The target is the plasmid maintenance system killer protein from Terriglobus roseus. The site is a largely helical surface with neighboring loops, mixing hydrophobic patches with acidic side chains, and the binder is a nanobody. All structures and binding effects here are computed, not measured in a laboratory.

Target sequence: MTWARLAINCAAAEQVNLSLTRVALHATVEGVIGSFRHAGLEKFFKSGSKAGIQPAHASRLELQLGVLNAAEGPEDMAVPGWKLHALQGKLRGHYAVSVNGNWRMVFAFDGTDAILVDYSDYH

Starting nanobody: QVQLQESGGGLVQAGGSLRLSCVASGRISSSSLMVWFRQAPGKERKFVAAIDRGRTSYAESVKGRFTISRDNAKNTVHLQMNSLKPEDTAVYYCHSRDSDTKEYYWGKGTQVTVSS

Predicted starting complex, target first:
């Protein structure tokens, strides 16, 4: 799922040639999560496989990833009950939302793109 | 308190189409994130689609069939649902967070039923 190629194929193509990228940027652009730290979470996002996550978290993670994929900054993740907060120390510049119990989804932004998306137990 | 109102649900045969609308009862910034969720009876709430200005996100199960769009002049978000399947049967909810006021808004839902 390459955002640039997906965005091009959905453009309202008033330019009939290779200017579809320009058209897509003026109409709508499908969101892109730029990178993951957690391989199981990445597999879940891209394929729906629950093998690398706790299955009980799947619905919450799907919801949070869906919103994150459209988000243009961390404040878009400030959904009631998600407890969005900035992280400190080694993870300065990262943010977390609560998945369930002590589990959180962690992410940063490079411009408007979410990056380094992770999923870990707070312990 | 400002509320979101969904409309456009109903009963449709598989392969059919519906267009849902989500209208805010008050003002919502044109830069606010708007999200559609759905929930079938006895099931967990699932993500459907989101739009933030011009950036969109779709659940894999609806890509190519559903299109989210925004009409800022009418303070309305639409969900065009094509090629509907029985598995799309659910109550559809819209949700928003106003980027200026930081307030949250949600709707009471609209039922979509897709018969085989």
């Amino acid at each position: 799922m390459t955002w640039a190629r997906l965005a091009i194929n959905c453009a309202a193509a008033e330019q009939v040639n290779l200017s579809l990228t320009r058209v897509a940027l003026h109409a709508t652009v499908e969101g892109v999560i730029g990178s993951f730290r957690h391989a199981g979470l990445e597999k879940f996002f891209k394929s729906g496989s629950k093998a690398g996550i706790q299955p009980a978290h799947a619905s919450r993670l799907e919801l949070q990833l869906g919103v994150l994929n459209a988000a243009e900054g961390p404040e878009d993740m400030a959904v009631p009950g998600w407890k969005l907060h900035a992280l400190q120390g080694k993870l300065r510049g990262h943010y977390a939302v609560s998945v369930n119990g002590n589990w959180r989804m962690v992410f940063a932004f490079d411009g408007t793109d979410a990056i380094l998306v992770d999923y870990s137990d707070y312990h | 308190q400002v509320q979101l109102q969904e409309s456009g649900g109903g009963l449709v045969q598989a392969g059919g189409s519906l267009r849902l609308s989500c209208v805010a009862s008050g003002r919502i910034s044109s830069s606010s994130l708007m999200v559609w969720f759905r929930q079938a009876p006895g099931k967990e709430r699932k993500f459907v689609a989101a739009i933030d200005r011009g950036r969109t996100s779709y659940a894999e199960s609806v890509k190519g069939r559903f299109t989210i769009s925004r009409d800022n002049a009418k303070n309305t978000v639409h969900l065009q649902m094509n090629s509907l399947k029985p598995e799309d049967t659910a109550v559809y909810y819209c949700h928003s967070r106003d980027s200026d006021t930081k307030e949250y808004y949600w709707g009471k839902g609209t039922q979509v039923t897709v018969s085989s």

Numbering runs sequentially along each chain, without an antibody scheme. Initially, the nanobody's CDR2 loop pairs with the backbone of target V29 and G31, its framework F37 and F47 rest against target L63, and its CDR3 residue Y104 lies on target A78, V79 and P80. Each round mutates the baseline, the best nanobody so far.

Round 1 introduces G54R and T56W, and predicted binding is improved. Both positions keep their backbone pairing. The arginine adds a salt bridge and a backbone hydrogen bond to target E72, while the tryptophan extends threonine's contact with target T28 across V29 and E30. Either mutation could be responsible, and both enter the baseline.

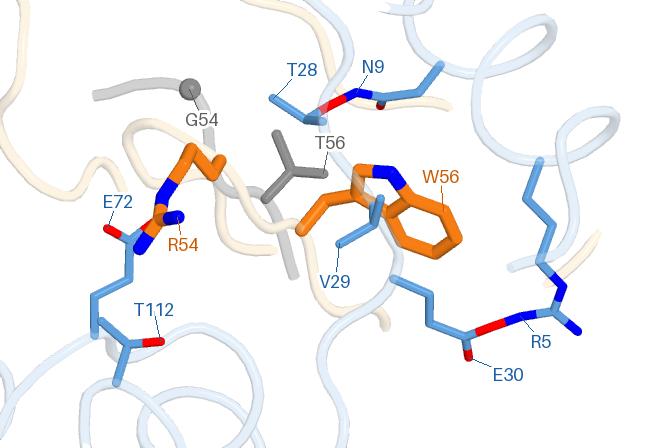
G54R and T56W near target T28, V29, E30 and E72, with old side chains gray, new ones orange and target residues blue. Throughout, dashed lines are the polar contacts of just the one model drawn; the text goes by what most predictions agree on, which may be fewer bonds.

Round 2 tries Y104Q, which is expected to hurt. The baseline tyrosine covers target A78, V79 and P80 and hydrogen-bonds to the backbone of A78 and V79. Glutamine keeps only the bond to A78 and the packing against P80, suggesting that a slim polar side chain covers this nonpolar patch poorly.

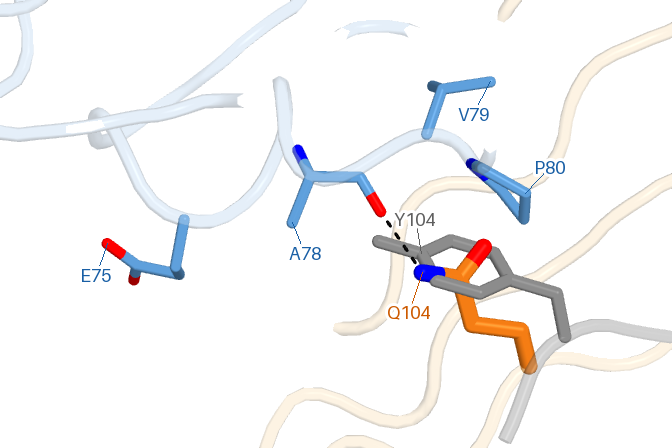
Y104Q beside target A78, V79 and P80.

Round 3 combines Y58N with Y104R, and the predicted effect is strongly negative. Binder Y58 has no stable target contact to lose, while arginine at 104 would bring charge to the nonpolar patch. The variant cannot be placed reliably on the target, so contacts cannot settle the cause.

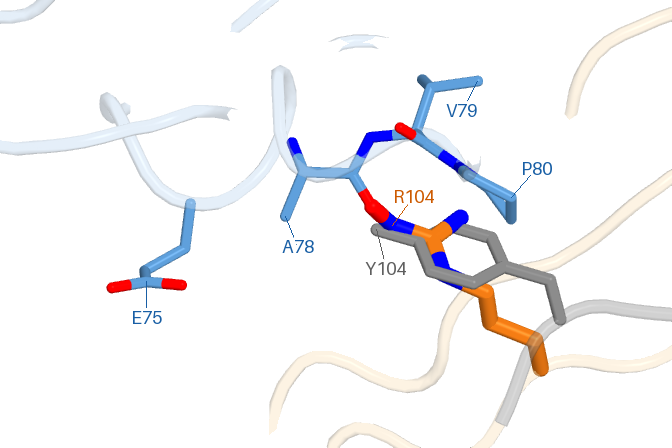
Y104R with target E75, A78, V79 and P80.

In round 4, Y104L makes the modelled interaction weaker. Leucine touches target P80 but gives up tyrosine's other packing and its hydrogen bonds. Hydrophobicity alone appears insufficient here, and tyrosine stays.

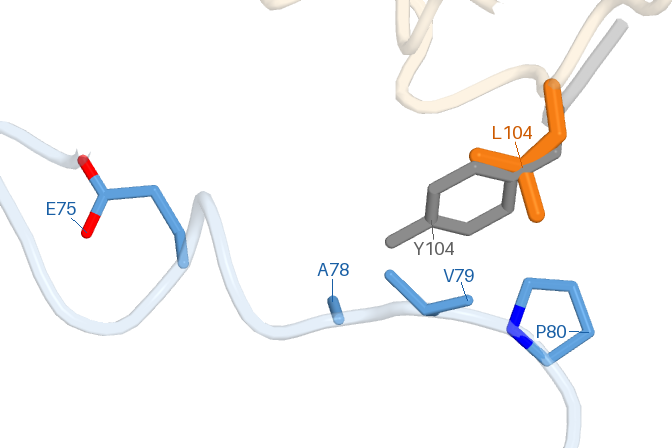
Y104L next to target A78, V79 and P80.

Round 5 brings L33F, S57D and R97E, together predicted to be very damaging. In the baseline, L33 rests on target D76, S57 hydrogen-bonds to target G66 and N69, and R97 pairs with target E75. No dependable pose emerges. Adding negative charge near an acidic surface is a plausible problem, but the mutations cannot be judged separately.

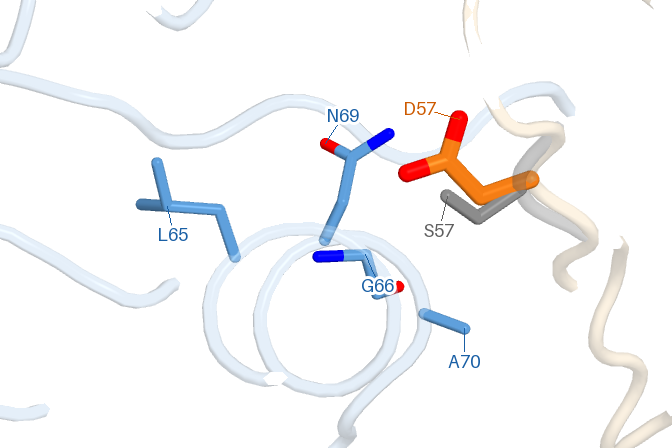
S57D, overlaid on the earlier design's pose, near target G66, N69 and A70.

Round 6 pairs R53H with Y104F, and predicted binding is reduced. Histidine replaces the salt bridge to target E72 with a hydrogen bond. Phenylalanine preserves the packing on target A78, V79 and P80 but, lacking tyrosine's hydroxyl, makes no hydrogen bonds there. Either loss could matter.

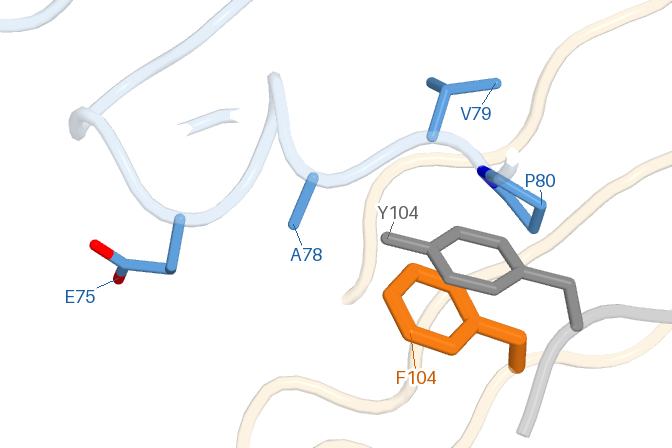
Y104F alongside target A78, V79 and P80.

With R55K, S57K and Y104L in round 7, the modelled interaction gets much weaker. Baseline R55 bonds to the backbone of target A71 and T112 and forms a salt bridge with D113, while the binder's small S57 sits against the helix. The new contacts are too uncertain to read. Y104L is already unfavorable alone, and lysine may be too long for position 57.

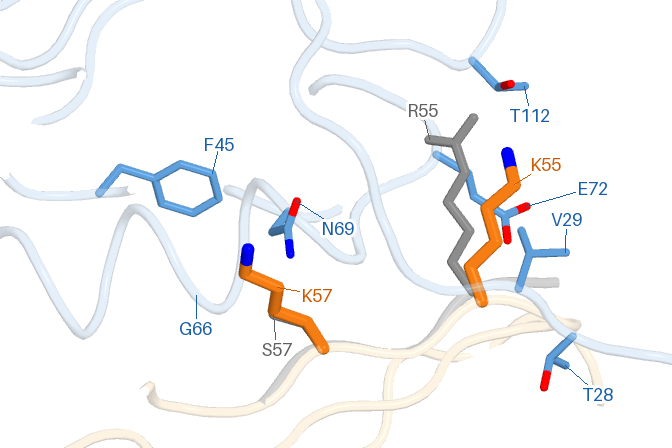
R55K and S57K, superimposed on the earlier pose, with target G66, N69, E72 and T112.

Round 8 tests D52M and R53H, and the predicted effect is negative. Methionine removes an acidic group near target E72 and D76 and lies against both, but histidine only grazes the target, losing arginine's salt bridge to E72. R53H is a suspect, though it has not been tested alone. The round 1 design remains the baseline.

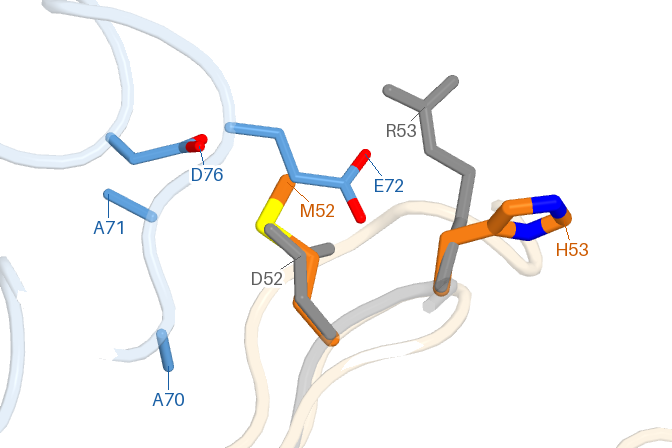
D52M and R53H near target A70, E72 and D76.

Round 9 makes the single mutation D52S, which is predicted to be advantageous. Aspartate holds a negative charge close to target E72 and D76. Neutral serine instead hydrogen-bonds to E72 and the backbone of target A70, probably turning repulsion into a useful polar fit. Binder F37 also gains contact with target L63 and V67. D52S is carried forward.

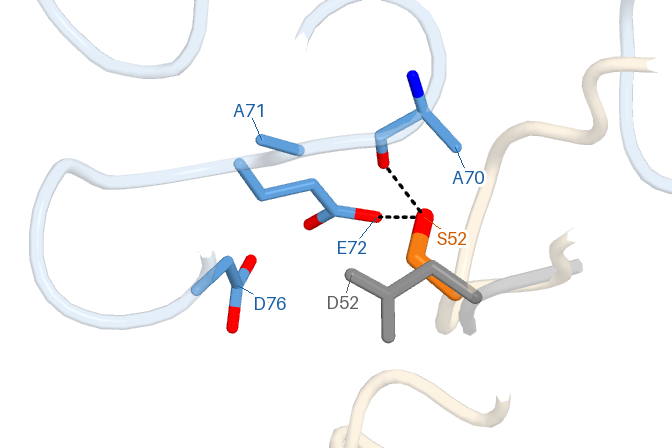
D52S among target A70, A71, E72 and D76.

In round 10, S52G and W56S leave predicted binding essentially unchanged. Glycine loses serine's hydrogen bonds, and position 56 loses tryptophan's packing but keeps its backbone pairing with target V29 and G31. Perhaps that pairing, and the absence of an acid at 52, matter more than these side chains. The baseline keeps S52 and W56.

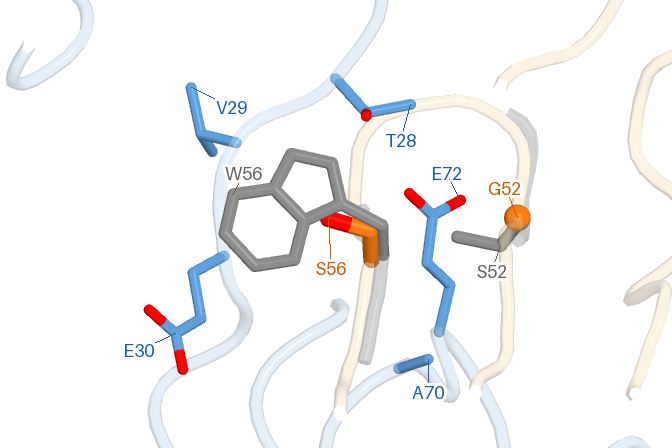
S52G and W56S with target T28, V29, E30, A70 and E72.

Round 11 introduces R53Y and R97V, a pair expected to help. Position 53 gives up its salt bridge to target E72 but retains a backbone hydrogen bond to it. Position 97 trades a salt bridge with target E75 and contact with A78 for packing against D76. These contacts do not readily explain the gain, but both mutations join the baseline.

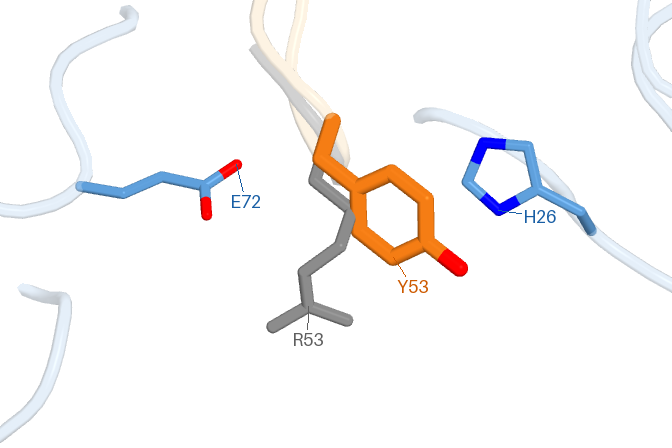
R53Y beside target H26 and E72.

Round 12 tries R54L with S57R, and predicted binding is sharply reduced. There is no trustworthy pose to inspect. Leucine removes a positive charge beside target E72, and arginine may not fit where serine nestles against target G66, N69 and A70.

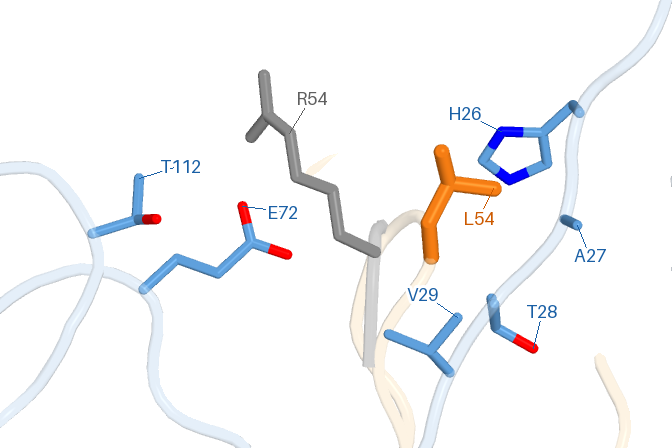
R54L, laid onto the earlier pose, near target T28, V29 and E72.

Round 13 tests L33P, which is predicted to be highly damaging. Leucine contacts target A70 and D76, whereas proline reaches only D76. Contacts elsewhere go too, including binder E44's hydrogen bond to target S59. Proline restricts the backbone and lacks an amide hydrogen, so it may disturb the shape of CDR1 and its surroundings.

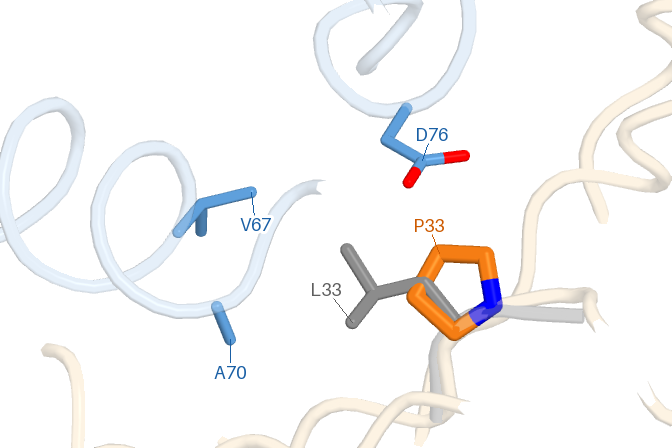
L33P with target V67, A70 and D76.

In round 14, R55S, S99T and Y104M make the modelled interaction far weaker. The complex is too uncertain to assign new contacts. Binder S99 has no persistent partner in the baseline, so the likelier causes are losing arginine's reach to target T112 and D113, or tyrosine's ring on target V79 and P80.

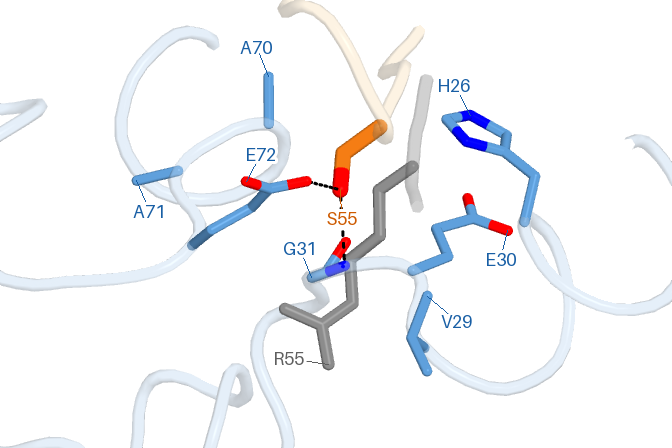
R55S near target G31, A70, A71 and E72.

Round 15 combines Y53W, R54K and W56G, with a strongly negative predicted effect. Position 53 loses its hydrogen bond to target E72, position 56 loses its packing, and neither 54 nor 56 still pairs with the backbone of target V29. Since serine at 56 preserves that pairing, flexible glycine may be loosening the loop, although the other mutations could contribute.

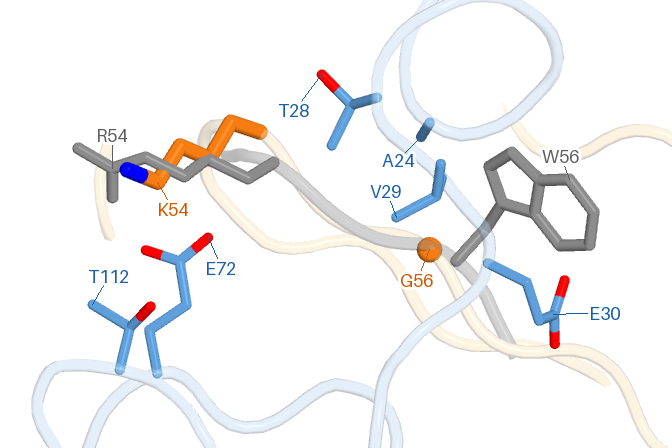
W56G and R54K beside target T28, V29, E30 and E72.

Round 16 takes R55S alone, and it is expected to hurt greatly. Arginine's hydrogen bonds to target A71 and T112 and its salt bridge to D113 vanish, leaving only glancing contacts, and the nanobody shifts position. This points to a long, positive side chain at 55 as an anchor. The baseline is still the round 11 design.

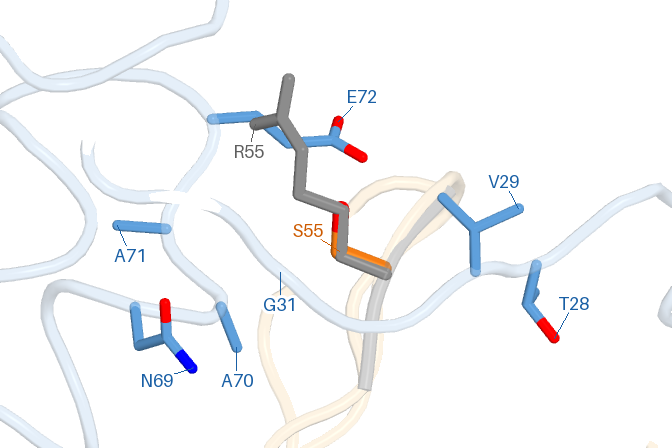
R55S among target V29, G31, A70, A71 and E72.

Round 17 brings V35Y, R55K and V97H, and the modelled interaction gets stronger. Where valine at 35 hardly reaches target V67, tyrosine lies against both L63 and V67, while binder F37 loses those contacts. Lysine preserves the salt bridge to target D113 and the bonds to the A71 and T112 backbone. Histidine keeps contact with target D76 and adds A78. Fuller packing may explain the gain, though no mutation is isolated, and all three are kept.

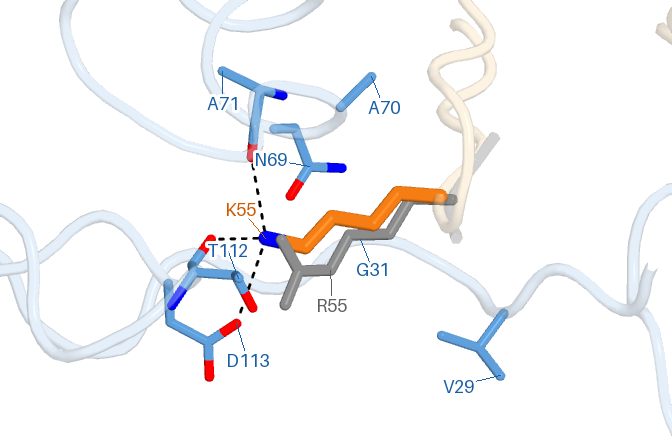
R55K with target G31, A70, A71, T112 and D113.

The round 17 design is the best overall, with predicted binding greatly improved over the start and a confidently modelled interface. It carries V35Y, D52S, R53Y, G54R, R55K, T56W and R97H.

Final nanobody: QVQLQESGGGLVQAGGSLRLSCVASGRISSSSLMYWFRQAPGKERKFVAAISYRKWSYAESVKGRFTISRDNAKNTVHLQMNSLKPEDTAVYYCHSHDSDTKEYYWGKGTQVTVSS

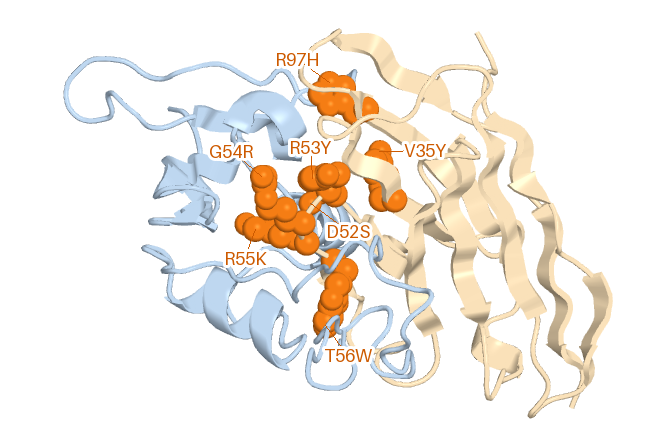
The final complex, with the target pale blue, the binder pale orange and side chains that differ from the start shown as orange spheres.

Against this target, the predictions favor a binder built around CDR2. Positions 54 and 56 pair with the target backbone around V29 and G31, and a long, positive arginine or lysine at 55 reaches target D113. Position 52 does best small and neutral beside target E72 and D76. Serine is the safest choice at 57, although its charged replacements appear only alongside other mutations.

Around that core, the predictions favor leucine at 33 and tyrosine at 104, whose ring covers target V79 and P80. The best combination also has tyrosine at 35 on the hydrophobic helix face, with tyrosine at 53 and histidine at 97, so not every possible salt bridge seems necessary. The clearest things to avoid are proline at 33, aspartate at 52, a short side chain at 55 and a nonaromatic one at 104. On less direct evidence, histidine at 53 and glycine at 56 also deserve caution.